The target is an SRPBCC family protein from the DPANN group.

Target sequence: MSEKWPITEEGSLIIRQDSPVNFKELHKSLYTWAQENKYFFNEKGYVEKSKSHGKEFTIGWEFERKVNDFIKFNIEIEIWAHSMNPIEKDPSLLKGWIEIVVDSEMEMDWQNHWETNPIFKFLRKMHIYYLKKQYFLNYAGKCWEDTYGLHALIKSKLNQFSLF

Starting binder sequence: MTEEEFRAKLRKYIAELKEGQRIYRSAMRDHDENFPGADERFKRYADRVDRGFDEFIRRLEEGLAEGMTEEEADEIIDEYTN

This is the structural model for those sequences.
């Protein structure tokens, strides 16, 4: 079994605001970011419902980067939006309540070669845990940088949408 | 357990050690590329682990070639795992 380590504390990277958004343009920006940062980007779900007070959205985006044979970064974005209505000035923008959650984790031994391999006792005797901790901290730092970069990009795009 | 069964199990064990070492070397190579100013202590421990793989594998392979008994193989494995 591979080891998964949360990089963000659950619920720590949340954006909550009443603001305009163009979800298509947001998606394009995130796709571009993923390509630039070597992530596979996938939309897990997209649900749009019309309600009496405006549109409701539930959107899931996931990012995966197989950094090497041992390390994988996983980032997830979940979007909840409600009371979303077009604005007169620009009908491509929907304004309403938005909640965006960014979570990430780092996976070690994502191919599950070491934990299920009979050499585990050998690695323990060689004090592999010291090397694993140092290795983990180095790569965890890179995953943190990616996660906060993505969060900052989202905030930047939301601010751009609000300049009108 | 027959001699043939023992030798087959030992060959499989050695193959698993070699695959573990391959992945270890790949992970360390990537680390060197991404963190070129790594602590000298880290580098020494990393080298020690790699040499440990080499010695463990070498002793088992030499034993296999020389007709090592299951008891002798167990002693080597115990030395490197306990």
């Amino acid at each position: 079994m591979s080891e998964k380590w949360p990089i963000t504390e659950e619920g720590s990277l949340i954006i909550r605001q009443d603001s305009p958004v163009n979800f298509k343009e947001l998606h394009k920006s995130l796709y571009t970011w993923a390509q630039e940062n070597k992530y596979f980007f996938n939309e897990k779900g997209y649900v749009e419902k019309s309600k009496s007070h405006g549109k409701e959205f539930t959107i899931g985006w996931e990012f995966e980067r197989k950094v090497n044979d041992f390390i994988k970064f996983n980032i997830e974005i979940e979007i909840w939006a409600h009371s979303m209505n077009p604005i007169e000035k620009d009908p491509s923008l929907l304004k309403g309540w938005i909640e965006i959650v960014v979570d990430s984790e780092m996976e070690m031994d994502w191919q599950n070669h070491w934990e299920t391999n009979p050499i585990f006792k050998f690695l323990r005797k060689m004090h592999i845990y010291y090397l694993k901790k140092q290795y983990f901290l180095n790569y965890a730092g890179k995953c943190w940088e990616d996660t906060y970069g993505l969060h900052a990009l989202i905030k930047s795009k939301l601010n751009q949408f609000s300049l009108f | 357990m027959t001699e043939e069964e023992f030798r087959a199990k030992l060959r499989k064990y050695i193959a698993e050690l070699k695959e573990g070492q391959r992945i270890y070397r790949s992970a360390m190579r990537d680390h060197d590329e991404n963190f070129p100013g790594a602590d000298e202590r880290f580098k020494r421990y990393a080298d020690r682990v790699d040499r440990g793989f080499d010695e463990f594998i070498r002793r088992l392979e030499e034993g296999l070639a020389e007709g090592m008994t299951e008891e002798e193989a167990d002693e080597i494995i115990d030395e490197y795992t306990n």

Every structure and binding outcome described here is computed, and none has been measured.

The first round makes the replacement Phe42Ile in the binder's second helix. If the binder takes it on, its engagement with the target will likely be impaired. Phe42 rests against target Leu131, Gln134 and Tyr135, whereas the isoleucine variant cannot be placed reliably on the target. Both side chains are hydrophobic, so the ring's reach or flat shape probably matters. The starting design remains the reference, the best design so far.

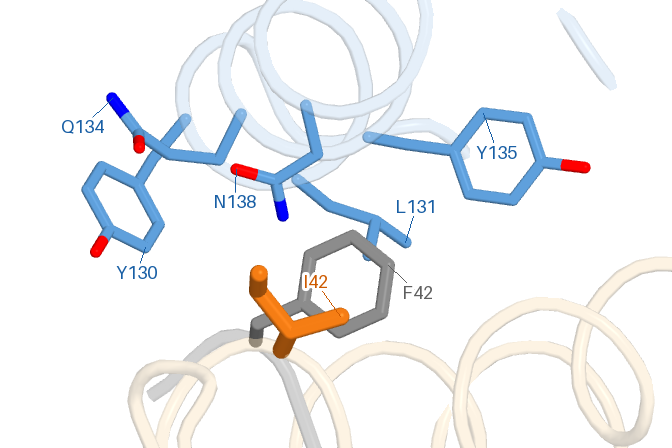
Phe42Ile beside target Leu131, Gln134 and Tyr135, with the old side chain in gray, the new one in orange and target residues in blue. The close-ups each come from a single predicted structure, whose polar contacts are dashed; the discussion ignores those that don't recur across predictions.

The bottom line on Phe53Met, further along that helix, is improved predicted binding. Methionine meets the same hydrophobic patch as the ring did: target Ile119, Phe122 and Leu123. Elsewhere, binder Leu17 gains target Pro118, while binder Val49 and Thr81 lose target Leu131 and Phe122, respectively. A flexible side chain may settle better here, though the contacts alone do not explain the gain. Met53 enters the reference.

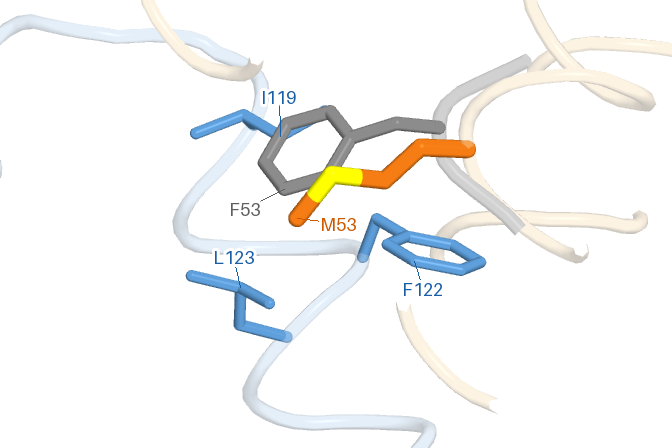
Phe53Met with target Ile119, Phe122 and Leu123.

For Asn34Tyr, at the end of the binder's first helix, predicted binding is lower. Asparagine only grazes target Tyr139, while tyrosine lies against target Val67, Tyr139 and Lys142 and hydrogen-bonds to Arg65. Binder Val49, however, loses target Met126. The bulkier residue may shift how the binder sits, a reminder that added local contacts need not help the whole. The reference keeps Asn34.

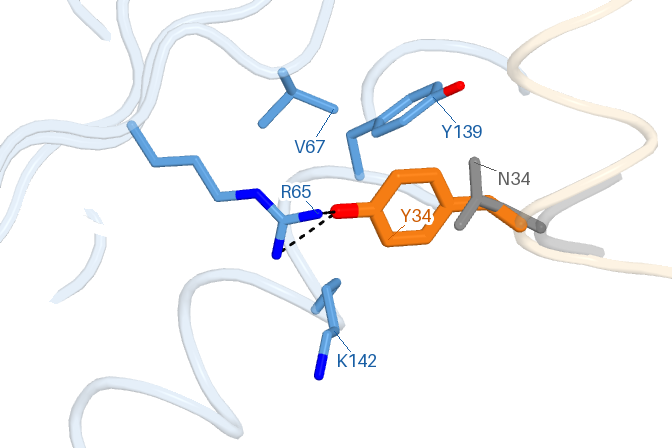
Asn34Tyr with target Arg65, Val67, Tyr139 and Lys142.

If the binder takes on Ala27Ile in its first helix, its engagement will likely be enhanced. Alanine touches only target Tyr135, with which it also shares a backbone hydrogen bond. Isoleucine keeps both interactions and reaches target Asp69, Phe70 and Trp114, apparently filling a largely aromatic hollow. In the second helix, binder Arg41 gains target Tyr130, binder Tyr45 takes over target Ile128 from binder Val49, and binder Ala46 loses target Leu131. Ile27 is carried forward with Met53.

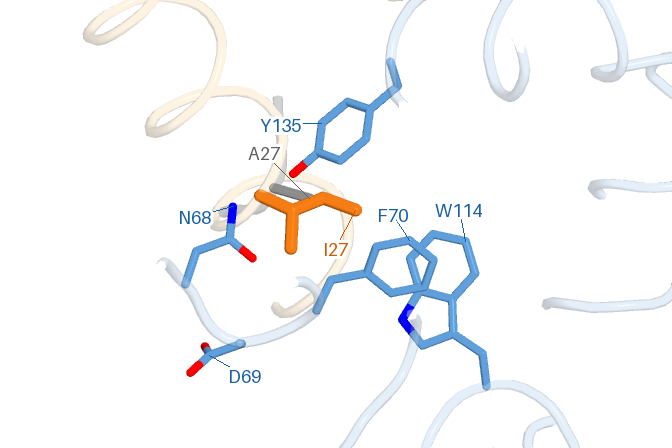
Ala27Ile among target Asp69, Phe70, Trp114 and Tyr135.

The bottom line on Thr81Ile, in the binder's third helix, is poorer predicted binding. Threonine leans on target Lys121, and isoleucine keeps that contact while adding target Phe122. At the same time, binder Phe56 loses that same Phe122, and binder Asn34 loses target Lys142. The new side chain may be displacing a useful partner of Phe122 rather than adding to the interface. The reference keeps Thr81.

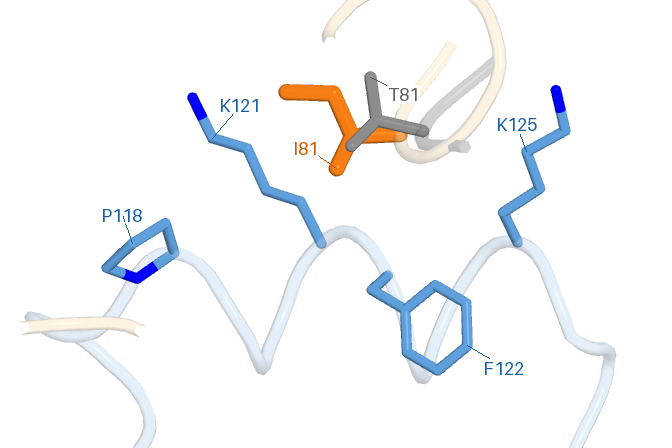
Thr81Ile beside target Lys121 and Phe122.

For Phe42Ser, in the binder's second helix, predicted binding is much lower. The ring covers target Leu131 and Gln134 in the reference, but small, polar serine makes no lasting contact. Binder Ile27 also loses target Asp69 and the backbone hydrogen bond with target Tyr135, and binder Met28 loses target Leu131. A new salt bridge from binder Arg22 to target Asp69 and new packing of binder Tyr24 against target Leu123 do not compensate. Taken with the Phe42Ile result, this suggests a need for a large ring, and Phe42 stays.

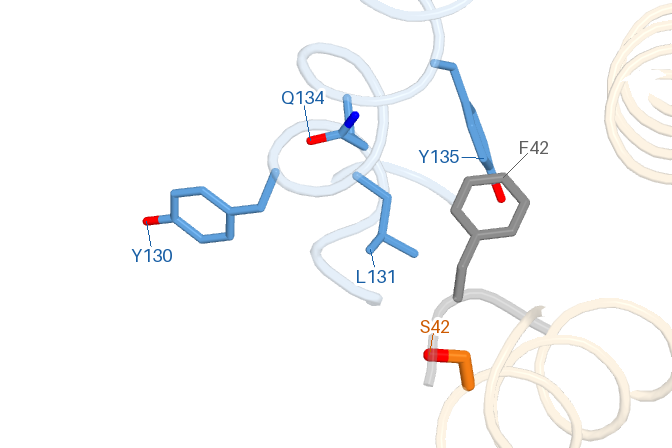
Phe42Ser with target Tyr130, Leu131, Gln134 and Tyr135.

If the binder takes on Phe35Asp, in the loop after its first helix, its engagement will likely be severely impaired. Phenylalanine lies across target Asn138, Tyr139 and Lys142, while the aspartate variant has no dependable bound arrangement. A negative charge near a lysine can look attractive on paper, but lysine also has a long hydrocarbon stem. That stem and the neighbouring tyrosine probably suit a broad nonpolar ring better than a short, strongly hydrated carboxylate. Phe35 remains in the reference.

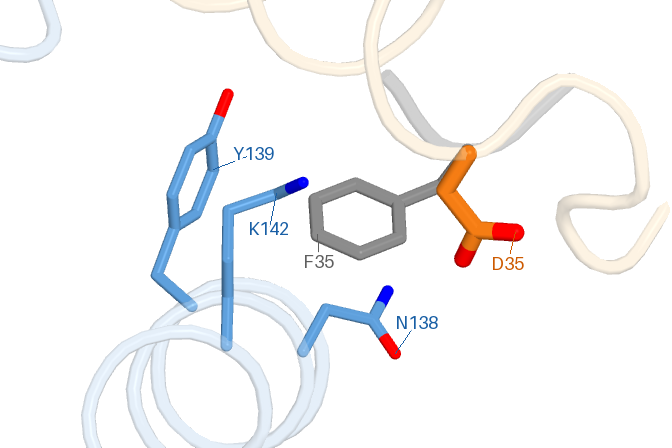
Phe35Asp laid onto the reference pose, near target Asn138, Tyr139 and Lys142.

The bottom line on Asn34Arg, at the end of the binder's first helix, is much poorer predicted binding. In the current reference, asparagine touches target Lys142. With arginine, the binder's position is too uncertain to read contacts from. Its positive charge might be repelled by target Lys142 and Arg65, but neutral tyrosine also fares worse here, so excess bulk is the more plausible shared cause. Asn34 is retained.

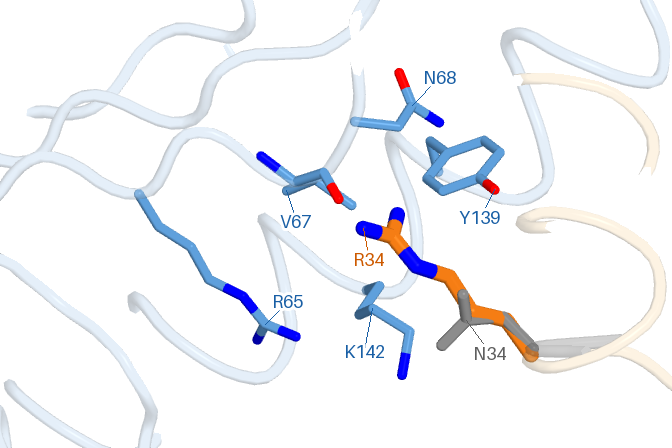
Asn34Arg laid onto the reference pose, near target Arg65, Val67, Tyr139 and Lys142.

For Tyr24Leu, in the binder's first helix, predicted binding is far lower. Tyrosine contacts both target Trp114 and Leu131, linking parts of the site that are well apart in sequence. The leucine variant yields no trustworthy model of the complex. Leucine is hydrophobic but shorter and not flat, so it may be unable to span the same gap. The reference holds on to Tyr24.

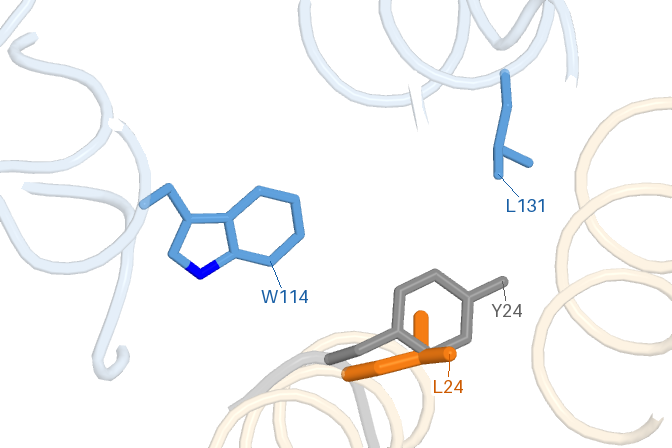
Tyr24Leu laid onto the reference pose, with target Trp114 and Leu131.

If the binder takes on Tyr45Gln in its second helix, its engagement will likely be enhanced. Tyrosine sits against target Ile128 and Leu131 and hydrogen-bonds to the target backbone at Met126 and His127. Glutamine keeps both packing partners and bonds instead to the backbone of target Leu131. Binder Arg48 now bonds to the backbone of target Met126, binder Asp39 gains target Tyr130, and binder Ile27 gains target Asn68. Against this, binder Met28, Asn34 and Met53 lose target Leu131, Lys142 and Leu123, respectively. A slimmer polar side chain may let the helix settle more comfortably along this stretch of accessible backbone. Gln45 joins Ile27 and Met53 in the reference.

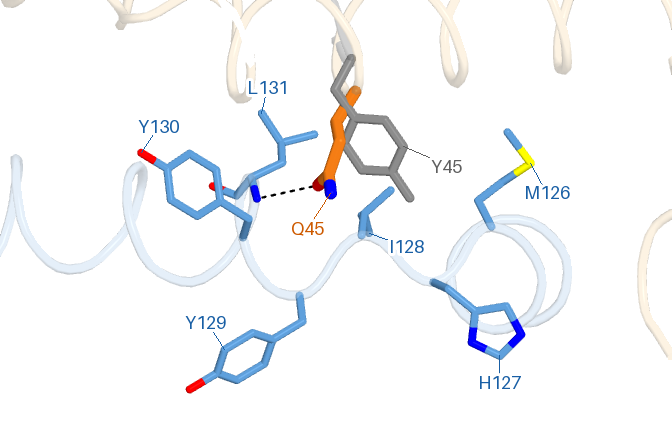
Tyr45Gln with target Met126, His127, Ile128 and Leu131.

The bottom line on Asp30Leu, in the binder's first helix, is much poorer predicted binding. Aspartate hydrogen-bonds to target Asn68 and Tyr139 and also nestles against Asn68. The leucine variant finds no convincing position on the target. The two side chains have a similar branched outline, but leucine's cannot form hydrogen bonds, which points to those polar links as the important feature. Asp30 stays.

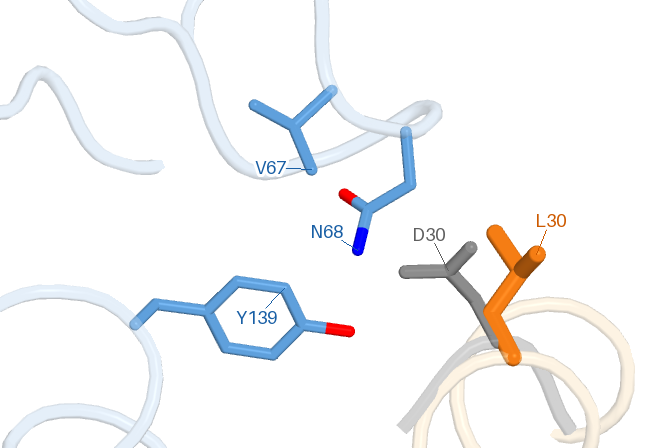
Asp30Leu laid onto the reference pose, near target Val67, Asn68 and Tyr139.

For Arg41Leu, in the binder's second helix, predicted binding is roughly steady. Both side chains rest on target Tyr130, and the only loss is the contact between binder Phe42 and target Tyr135. Arginine seems to contribute through its hydrocarbon portion, which leucine can imitate, more than through its charge. With no clear advantage in this round, the reference keeps Arg41.

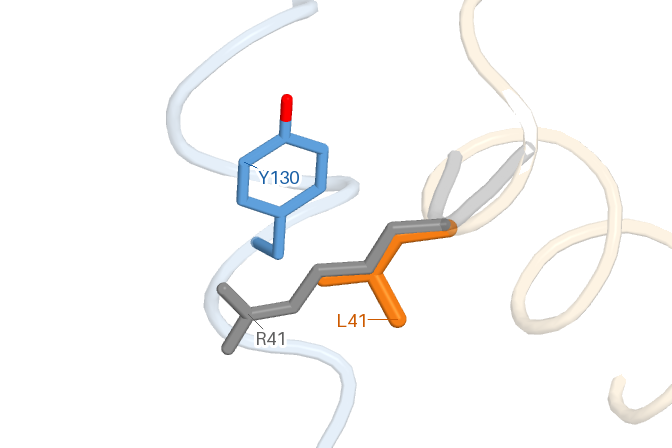
Arg41Leu beside target Tyr130.

If the binder takes on Phe35Asn, in the loop between its first two helices, its engagement will likely be greatly impaired. The ring lies against target Asn138 and Tyr139 in the reference, and no reliable complex emerges with asparagine. Because asparagine is a neutral counterpart of aspartate, charge alone is unlikely to explain the earlier Phe35Asp result. Loss of the large nonpolar ring fits both rounds, and Phe35 is kept.

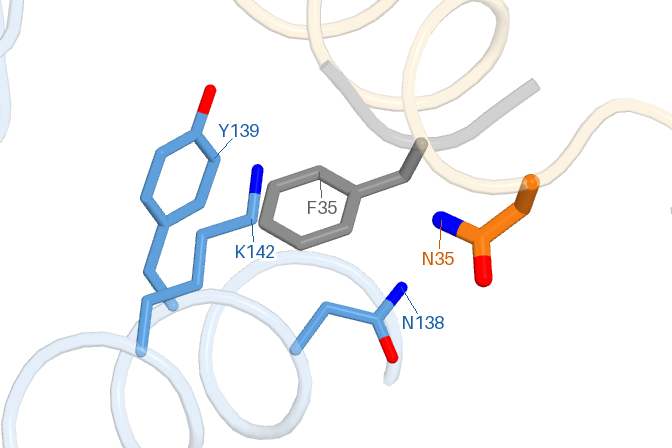
Phe35Asn with target Asn138, Tyr139 and Lys142.

The bottom line on Ala46Val, in the binder's second helix, is that predicted binding is essentially unaffected. Alanine just brushes target Leu131, and the larger valine makes fuller contact with it, while binder Phe42 loses target Tyr135. The two changes may offset each other, or Leu131 may already be well covered by binder Phe42 and Gln45. Ala46 remains in the reference.

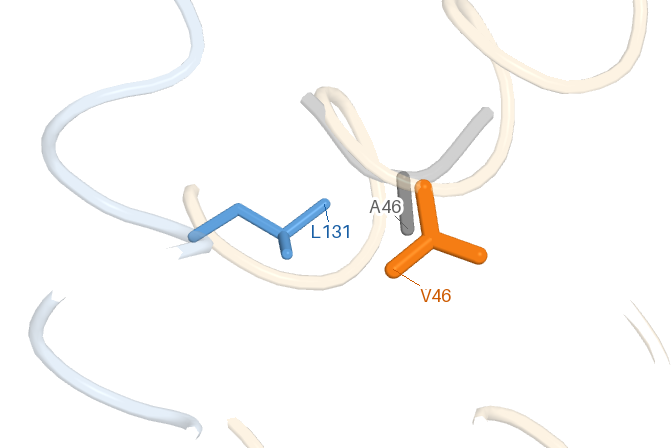
Ala46Val beside target Leu131.

For Arg48Tyr, also in the binder's second helix, predicted binding holds about steady. Arginine lies along target Met126 and hydrogen-bonds to its backbone. Tyrosine preserves the packing without the bond, which suggests either that the bond adds little or that the ring makes up for it. The reference keeps Arg48.

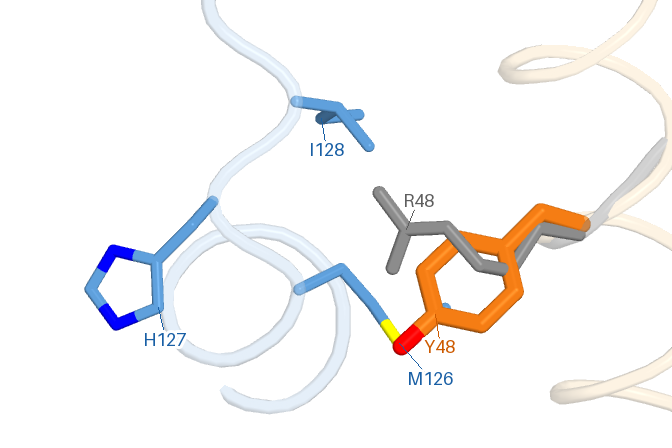
Arg48Tyr with target Met126, His127 and Ile128.

The best design overall carries Ala27Ile/Tyr45Gln/Phe53Met. It is predicted to bind far better than the starting design, and its interface is modelled with confidence.

Final binder sequence: MTEEEFRAKLRKYIAELKEGQRIYRSIMRDHDENFPGADERFKRQADRVDRGMDEFIRRLEEGLAEGMTEEEADEIIDEYTN

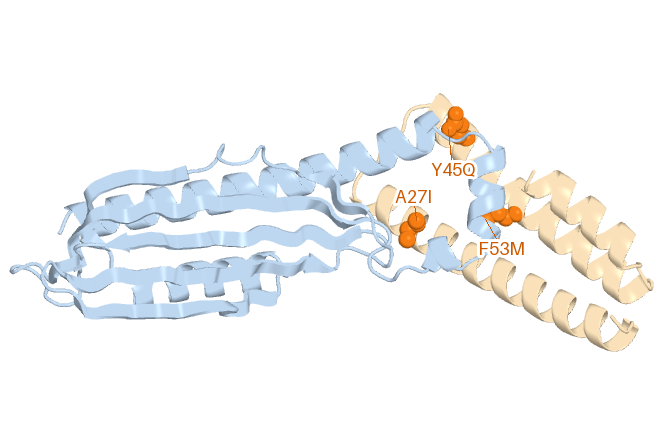
The whole final complex, with the target in pale blue, the binder in pale orange and the Ala27Ile/Tyr45Gln/Phe53Met side chains as orange spheres.

The predictions favor a binder that keeps its aromatic anchors: Tyr24 against target Trp114, Phe35 against target Asn138 and Tyr139, and Phe42 against target Tyr130, Leu131, Gln134 and Tyr135. Other hydrophobic patches prefer different shapes, with isoleucine at binder position 27 among target Phe70, Trp114 and Tyr135, and flexible methionine at 53 against target Ile119 and Phe122. Polar side chains are favored at binder position 30, where aspartate bonds to target Asn68 and Tyr139, and at 45, where glutamine reaches the backbone of target Leu131.

Binder positions 41, 46 and 48 tolerate the replacements tried, without clear benefit. The predictions argue against smaller, non-aromatic residues at 24, 35 and 42, a nonpolar residue at 30, bulky residues at 34 and isoleucine at 81. They favor extra bulk only where the target appears to have room for it, as at binder position 27.